A histidine, set in a loop and followed by serine, valine and a pair of glycines, was the most distinctive residue of this site on the putative pterin-4-alpha-carbinolamine dehydratase from Streptomyces. Its ring offered both a flat surface and polar edges, and the rest of the site mixed acidic and hydrophobic side chains.

The target sequence was: MAVEPLTDQEIQGRLEQLPGWSFADDQLSRTYVFKGHPQAAGLVAEIATIQEELDHHSDLTLGYNKVGVTVNTHSVGGKVTALDFELAGRIEEIAPQHGARAD

The binder was a nanobody (VHH) that started as: DVQLVESGGGLVQAGGSLRLSCAASGFTFSTYDTWWGRQAPGKGREWVSGINRGAKRKAYASSVKGRFTISRDNAKNTLYLQMNNLKPEDTALYYCAKRESPNSRKDYWGQGTQVTVSS

This is the structural model for those sequences.
Amino acid sequence: MAVEPLTDQEIQGRLEQLPGWSFADDQLSRTYVFKGHPQAAGLVAEIATIQEELDHHSDLTLGYNKVGVTVNTHSVGGKVTALDFELAGRIEEIAPQHGARAD
Amino acid sequence: DVQLVESGGGLVQAGGSLRLSCAASGFTFSTYDTWWGRQAPGKGREWVSGINRGAKRKAYASSVKGRFTISRDNAKNTLYLQMNNLKPEDTALYYCAKRESPNSRKDYWGQGTQVTVSS
């Protein structure tokens, strides 16, 4: 488990491995775009399963063909930690299977 | 009404110990991550230690790691901070905090309890 807030320098270094994710306002975020609503909803459902496995949850938005993900770690005062990057990486691993596009 | 009420502060000599408590009411305590922060006079707020809702993950600022222990009792709606080997630089108003709601970026925090460590 990540136990400390990451520095901004550590965050930027880790983001190099997660193109499409960004850091702002003490949060990691990404938006995924899909052909349609069922594919977007499918990603949300699998993200929920991952979040329960990690016992770490993000703020998810489901639009018609988009999924927005925003996350930080509340127990460290709403800062980004390695746990947030673990979640982001897990989502990146499964998003293509649902038809997610980077743009 | 949401309340977080800290207690257990006081005056203690360097090397001593105190145990802080934070009594929570007016919300479902067990569904919120919670943390301790502190603020010394003339300084900004500093995060000290946090614990997730299930008490499975605990985190500590490097300045207190090995000396402070956070815990929670969800059945009693209470958050704790055991502070050992206290140092003068630990002197501060200590407060517990949570997010205003699970999806908010705004925090709710208590009035605080004063800890004063004399050398």

Residues are numbered sequentially along each chain, not by an antibody scheme, and CDR1 to CDR3 are the nanobody's variable loops. However plausible they seem, the structures and binding effects here were all predicted, not measured. Each step was made on the current lead, the best design up to then, and compared with it.

Step 1 changed the binder's Trp35 to Ser in CDR1. The starting design had no reliable placement on the target, so the tryptophan had no assignable contacts. The variant ranked lower and was set aside. It could not be placed either, which left the loss without a structural explanation.

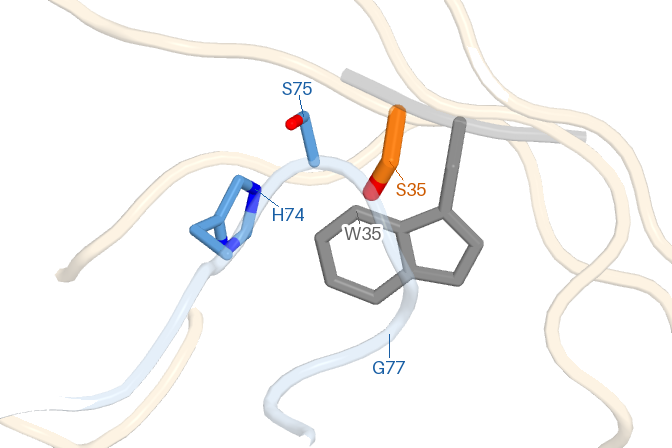
Trp35 to Ser near target His74, Ser75 and Gly77, with the old side chain gray, the new one orange and target residues blue. Here and below, any dashes link polar atoms that lie close in one sampled model; some don't hold up in repeat predictions, and the text doesn't count them.

Step 2, again on the unplaced starting design, changed Arg99 to Lys in CDR3. Predicted binding improved, and the variant became the current lead. The nanobody now settled into a defined position, with Lys99 resting against target His74. Both side chains are positively charged, so the slimmer lysine may simply have fitted better beside the ring.

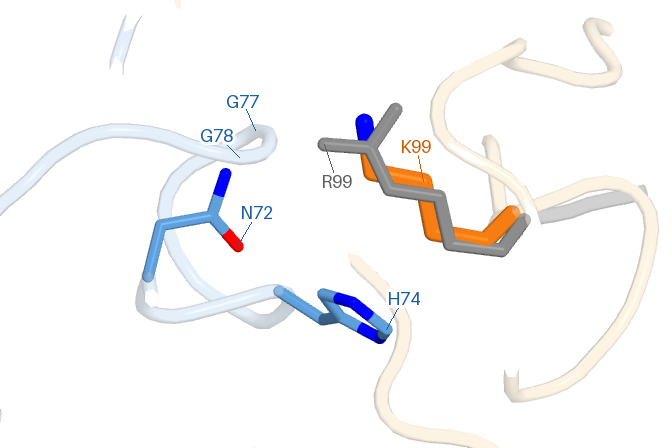
Arg99 to Lys, with target Asn72, His74, Gly77 and Gly78.

In step 3, the substitution was Ile51 to Leu in CDR2, where the isoleucine only grazed target Ser75. Predicted binding was essentially unchanged, and Ile51 stayed. Leucine made the same marginal contact, suggesting that the target was indifferent to where this side chain branched.

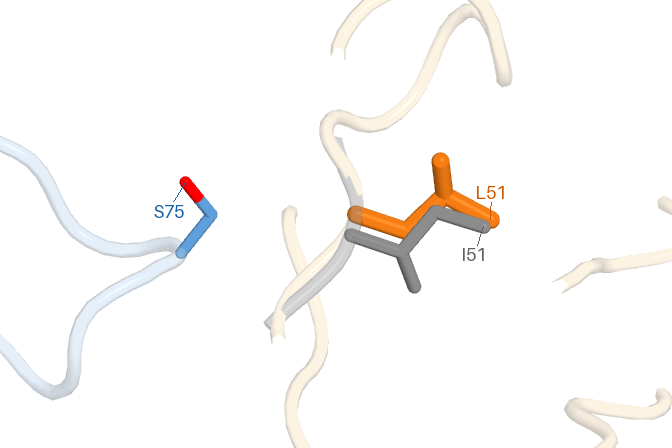
Ile51 to Leu beside target Ser75.

Step 4 combined Arg57 to Tyr and Lys58 to Arg in CDR2. Arg57 had hydrogen-bonded to the backbone of target Leu54 and Asp55 and leaned on Leu83, while Lys58 brushed target Met1, Ala2 and Val3. The modelled interaction got stronger, and both substitutions entered the current lead.

Tyr57 kept the bond to target Leu54 and lay against both Val3 and Leu83, whereas Arg58 only skimmed Val3. Elsewhere, binder Asn52 and Lys56 gained hydrogen bonds to the backbone of target Asp55 and Glu53, respectively, and binder Ala59 met target Glu4. An aromatic ring with a polar tip plausibly suited this hydrophobic patch edged by backbone, though neither substitution was tested alone.

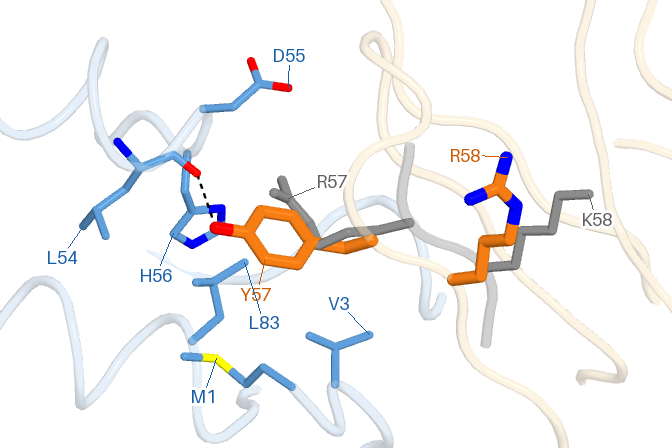
Arg57 to Tyr and Lys58 to Arg, with target Val3, Leu54, Asp55 and Leu83.

Step 5 paired Trp35 to Tyr with Asn52 to Ser. In the current lead, Trp35 covered target His74, Ser75 and Gly77, and Asn52 hydrogen-bonded to the backbone and side chain of target Asp55. The predicted effect was strongly negative, and neither was kept. Tyr35 hardly reached the loop, and Ser52 held only the side-chain bond. Binder Arg53 and Lys56 found new contacts at target His57 and Asp55, but contacts with target Glu4 and Pro5 were lost. The smaller residues may have let the nanobody shift.

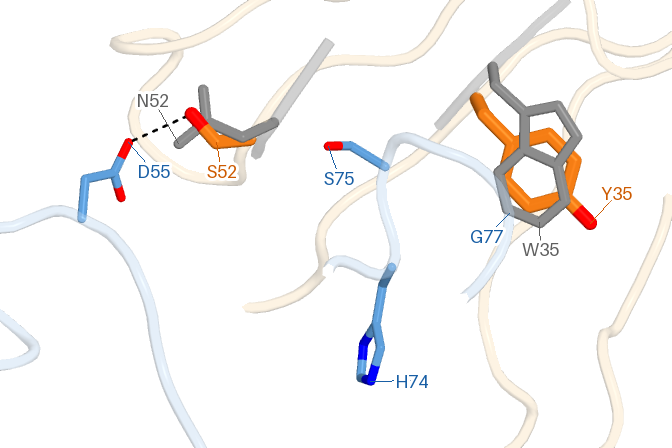
Trp35 to Tyr and Asn52 to Ser, with target Asp55, His74, Ser75 and Gly77.

Step 6 changed Asp33 to Ser in CDR1 and Gly50 to Gln in CDR2. Asp33 had sat against target His74 and Ser75, bonding to the serine's backbone, and Gly50 lay just within reach of that serine. The variant ranked far lower and was dropped. It had no dependable binding position, perhaps through loss of the aspartate's contacts, crowding by glutamine, or both.

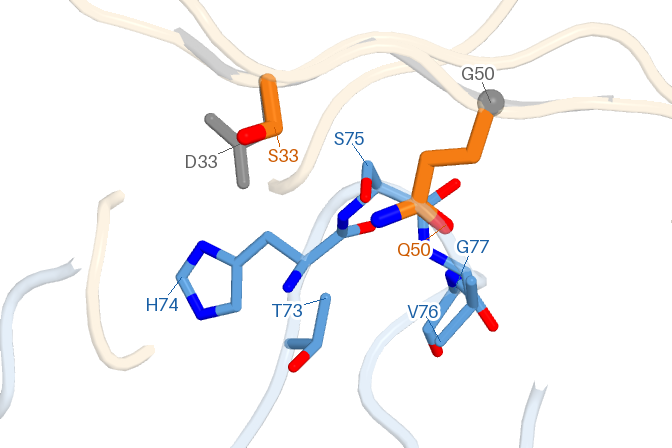
Asp33 to Ser and Gly50 to Gln, laid onto the earlier design's pose beside target Thr73 to Gly77.

Step 7 changed Trp35 to Val, replacing the ring that lay across target His74, Ser75 and Gly77. Predicted binding was greatly reduced, so tryptophan remained. The complex could no longer be modelled with confidence. Valine is hydrophobic too, but was probably too short to span the loop.

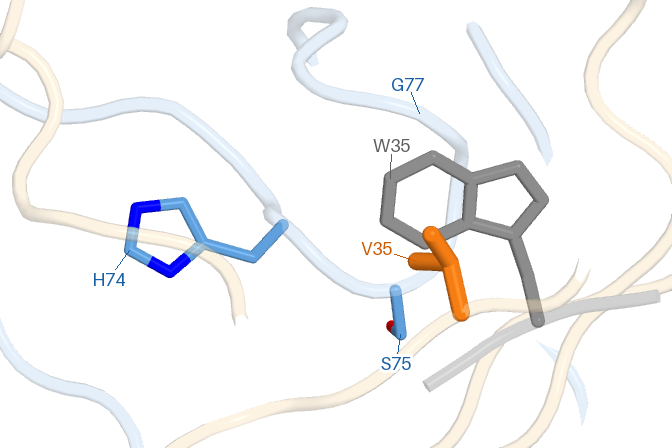
Trp35 to Val, facing target His74, Ser75 and Gly77.

Step 8 brought Asn52 to Arg together with Tyr57 to Thr. The asparagine had bonded to target Asp55, and the tyrosine had engaged target Val3, Leu54 and Leu83. Far inferior by the score, the pair was discarded. No trustworthy placement emerged. Arginine might have been too long despite complementing the aspartate's charge, or threonine too short, but the effects could not be separated.

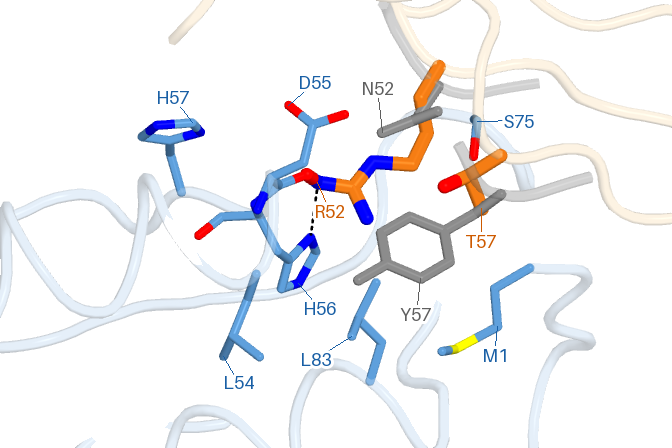
Asn52 to Arg and Tyr57 to Thr, with target Leu54, Asp55, His57, Ser75 and Leu83.

In step 9, Gly50 to Leu put a side chain where the binder had only lightly touched target Ser75. The modelled interaction got much weaker, and glycine was retained. The variant's position was uncertain, but a clash with the target loop seemed likely. A glycine with little contact can matter for the space it leaves.

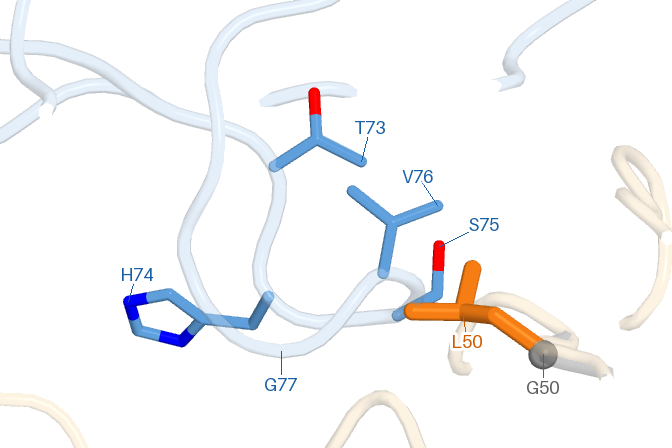
Gly50 to Leu, overlaid on the earlier design's pose with target Thr73 to Gly77.

Step 10 changed Tyr57 to Lys, exchanging the residue that lay on target Val3 and Leu83 and bonded to the Leu54 backbone. The design ranked far below the current lead, which stood. It lacked a reliable placement. This single substitution supported a role for tyrosine itself, whose rigid ring probably covered the patch better than a flexible, charged chain.

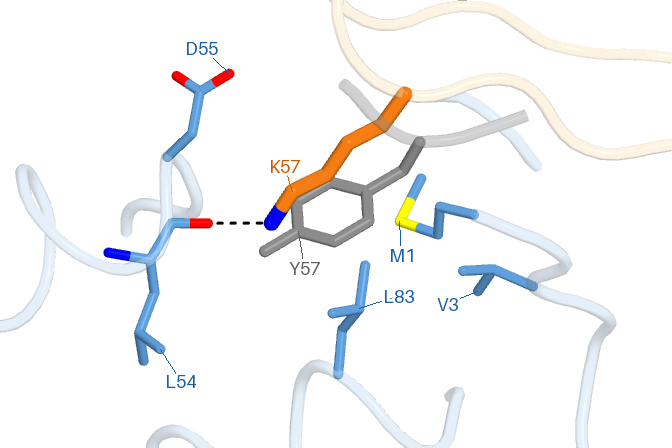
Tyr57 to Lys among target Met1, Val3, Leu54, Asp55 and Leu83.

Step 11 joined Gly50 to Glu with Ala59 to Thr in CDR2. Gly50 had grazed target Ser75, and Ala59 had nestled against target Val3 and Glu4. Predicted binding was sharply reduced, and both were left behind. No new contacts could be assigned. Crowding at binder position 50 would fit the glutamine and leucine results, although threonine may have contributed.

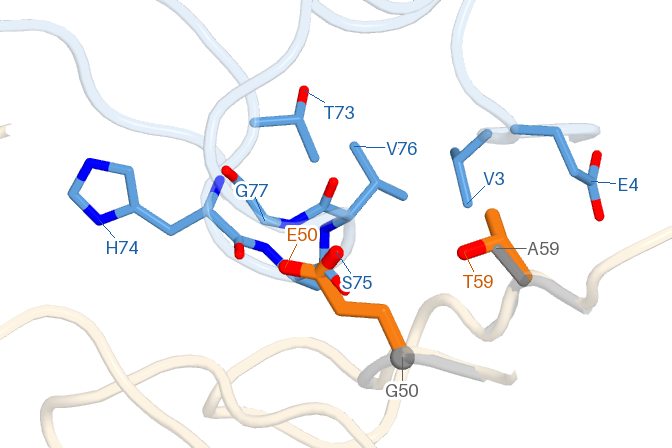
Ala59 to Thr and Gly50 to Glu, laid onto the earlier design's pose with target Val3, Glu4 and Thr73 to Gly77.

Step 12 changed Lys56 to Thr in CDR2 and Asn103 to Ser in CDR3. The lysine had bonded to the backbone of target Glu53, while the asparagine just reached target Asp59. The predicted effect was large and negative, leaving the current lead in place. The variant found no convincing position. Losing the lysine's long reach was a possible cause, but was not isolated.

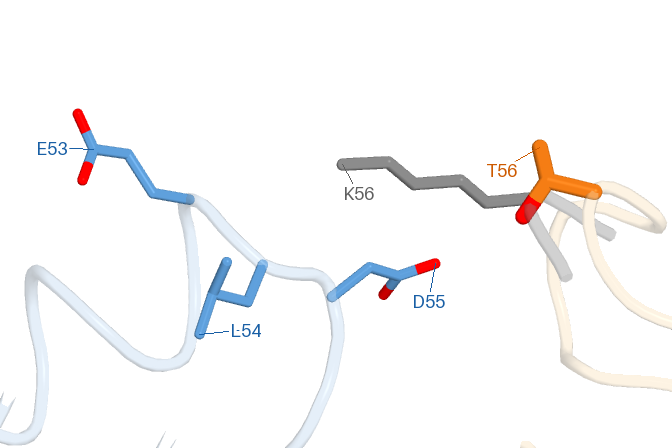
Lys56 to Thr near target Glu53, Leu54 and Asp55.

Step 13 changed Gly54 to His in CDR2, at a position in faint contact with target Asp55. The variant was superior by the score and became the current lead. His54 lay against that aspartate and hydrogen-bonded to it. Unlike Gly50, this glycine apparently had room beside it, and a ring able to donate a hydrogen bond suited the nearby carboxylate.

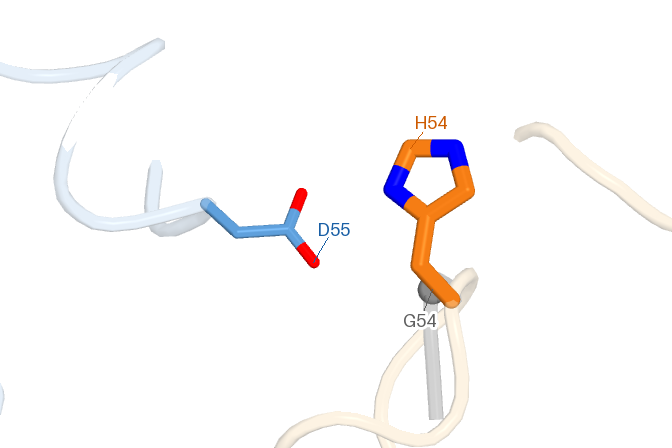
Gly54 to His beside target Asp55.

In step 14, Ser101 to Thr altered a CDR3 residue that brushed target His74. The ranking was about level, and serine was kept. Thr101 had no persistent target contact, so this position probably contributed little with either residue.

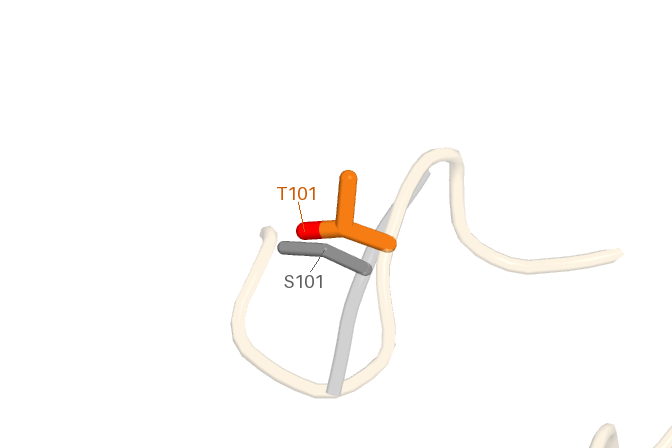
Ser101 to Thr, with no target residue close enough to be drawn.

Step 15 combined His54 to Pro with Arg105 to Tyr, the latter in CDR3. His54 had engaged target Asp55, and Arg105 had lain along target Asp25, bonding to its backbone. The modelled interaction became far weaker, and the pair was rejected. Pro54 still touched target Asp55 but could not donate a hydrogen bond, and Tyr105 made no lasting contact. Binder Asn52 also lost its bond to the Asp55 side chain. A new salt bridge from binder Lys56 to that aspartate apparently could not offset these losses.

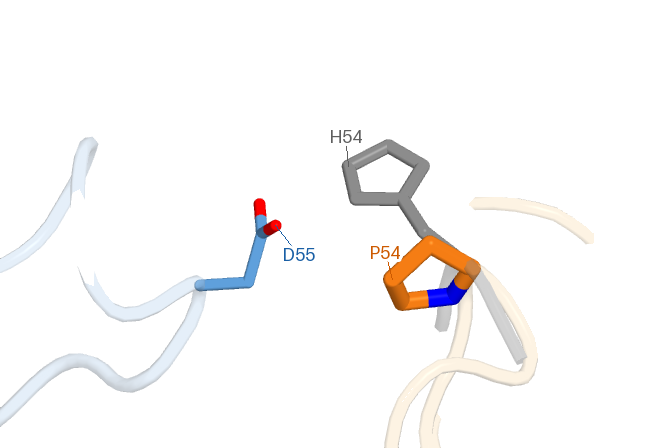
His54 to Pro next to target Asp55.

Step 16 changed Lys99 to Thr, where the lysine had rested on target His74. Predicted binding was reduced, so lysine stayed. Threonine touched the same histidine, and the contacts therefore did not explain the difference. Since arginine was also inferior, lysine may have offered the best balance of reach and bulk.

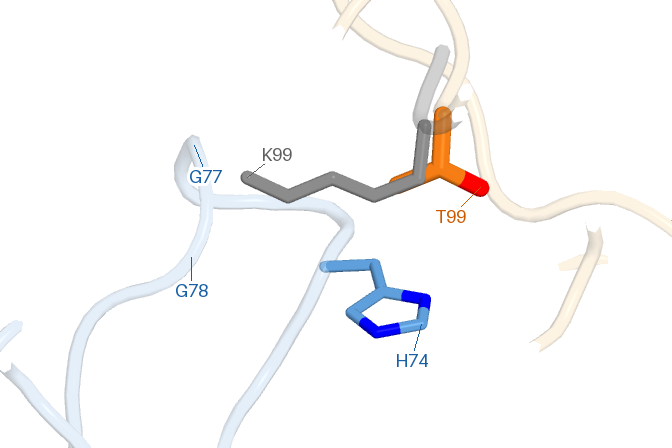
Lys99 to Thr, with target His74, Gly77 and Gly78.

Step 17 paired Trp35 to Thr with Asn103 to Ala. Trp35 had covered the target's His74 loop, and Asn103 by now sat against target Asp59. This variant ranked much lower and was not carried forward. Thr35 only skimmed target His74 and Ser75, and Ala103 had no stable contact. Binder Trp47 and Gly50 made new contacts with the loop, while others with target Pro5, Glu53 and Ser75 disappeared. The interface seemed to rearrange around the missing ring without compensating for it, though Ala103 may have shared the cost.

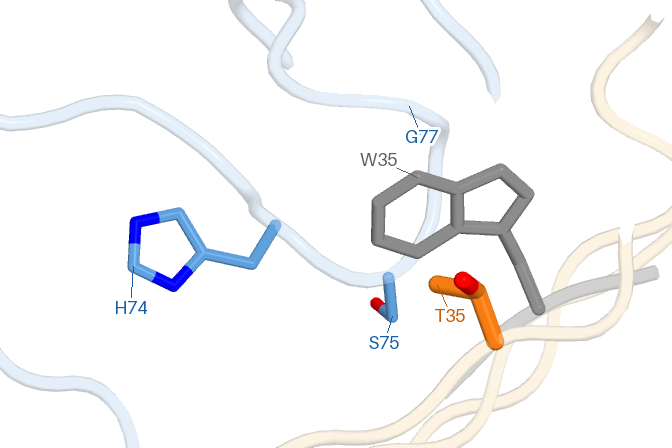
Trp35 to Thr near target His74, Ser75 and Gly77.

Step 18 changed Asn52 to Lys and Lys99 to Thr, whose partners on the target had been Asp55 and His74, respectively. The predicted effect was heavily negative, and the current lead held. The nanobody could not be placed reliably. Thr99 alone had cost less, which implicated Lys52 and suggested that asparagine's compact hydrogen bonding mattered more than an opposite charge.

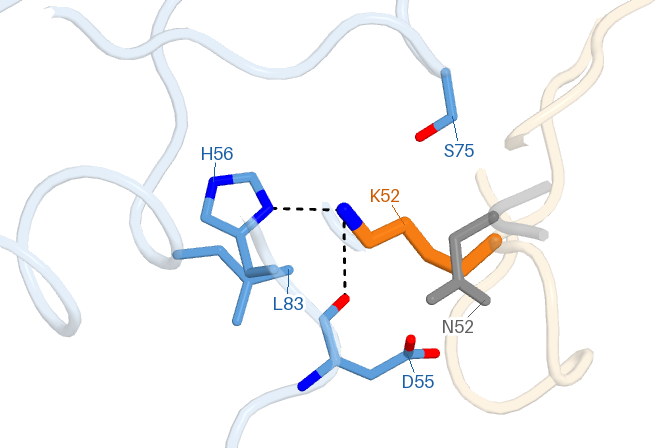
Asn52 to Lys, with target Asp55, His56, Ser75 and Leu83.

Step 19 changed Trp35 to His, putting another aromatic residue where tryptophan had met target His74, Ser75 and Gly77. It was far inferior by the score and was not adopted. His35 merely grazed target His74. Binder Ala59 and Tyr60 lost hold of target Glu4, although binder Lys56 gained a backbone hydrogen bond to target Met1. As with tyrosine, a single ring was probably too small.

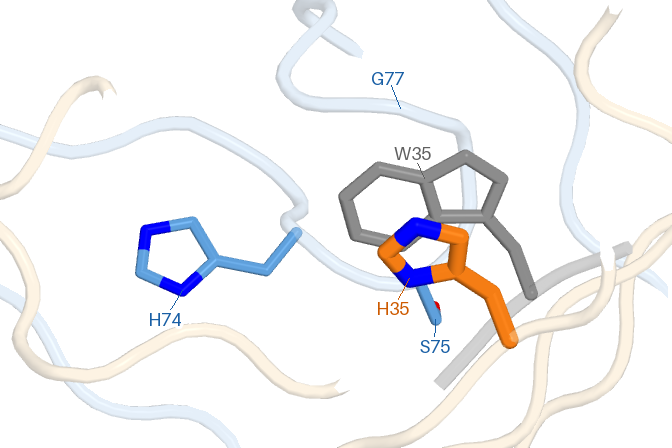
Trp35 to His, facing target His74, Ser75 and Gly77.

The best design overall was the lead from step 13, carrying Arg99 to Lys, Arg57 to Tyr, Lys58 to Arg and Gly54 to His. It ranked far higher than the start, and its interface was predicted with moderate confidence.

Its sequence was: DVQLVESGGGLVQAGGSLRLSCAASGFTFSTYDTWWGRQAPGKGREWVSGINRHAKYRAYASSVKGRFTISRDNAKNTLYLQMNNLKPEDTALYYCAKKESPNSRKDYWGQGTQVTVSS

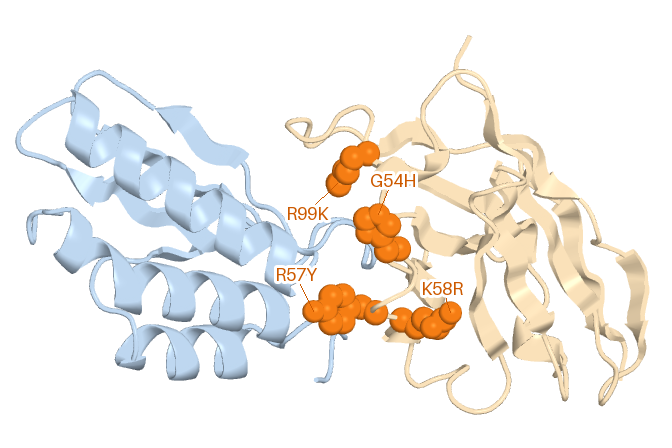
The whole final complex, with the target pale blue, the binder pale orange and side chains that differ from the start as orange spheres.

The predictions favored a binder that covered the target's His74 loop closely, using the broad ring of Trp35 alongside Asp33 and a slender Lys99, with no side chain at position 50. Around target Asp55 they favored the hydrogen-bond donors Asn52 and His54, and over target Val3 and Leu83 the aromatic Tyr57. In the framework, Trp47 met target Pro5, Ser75 and Val76, while Tyr60 and Lys65 held target Glu4 through a backbone hydrogen bond and a salt bridge. These framework residues were never varied, and the supporting binder residues Lys56, Ala59, Asn103 and Arg105 were changed only in pairs, so their individual worth remained uncertain.

The changes to avoid in the binder, by these predictions, were a smaller residue at 35, added bulk at 50, lysine at 57, arginine or threonine at 99, and probably a long positive side chain at 52. Conservative substitutions at 51 and 101 made little difference. Although the site carried several acidic residues, the predictions appeared to favor close fit and well-placed hydrogen bonds over extra positive charge.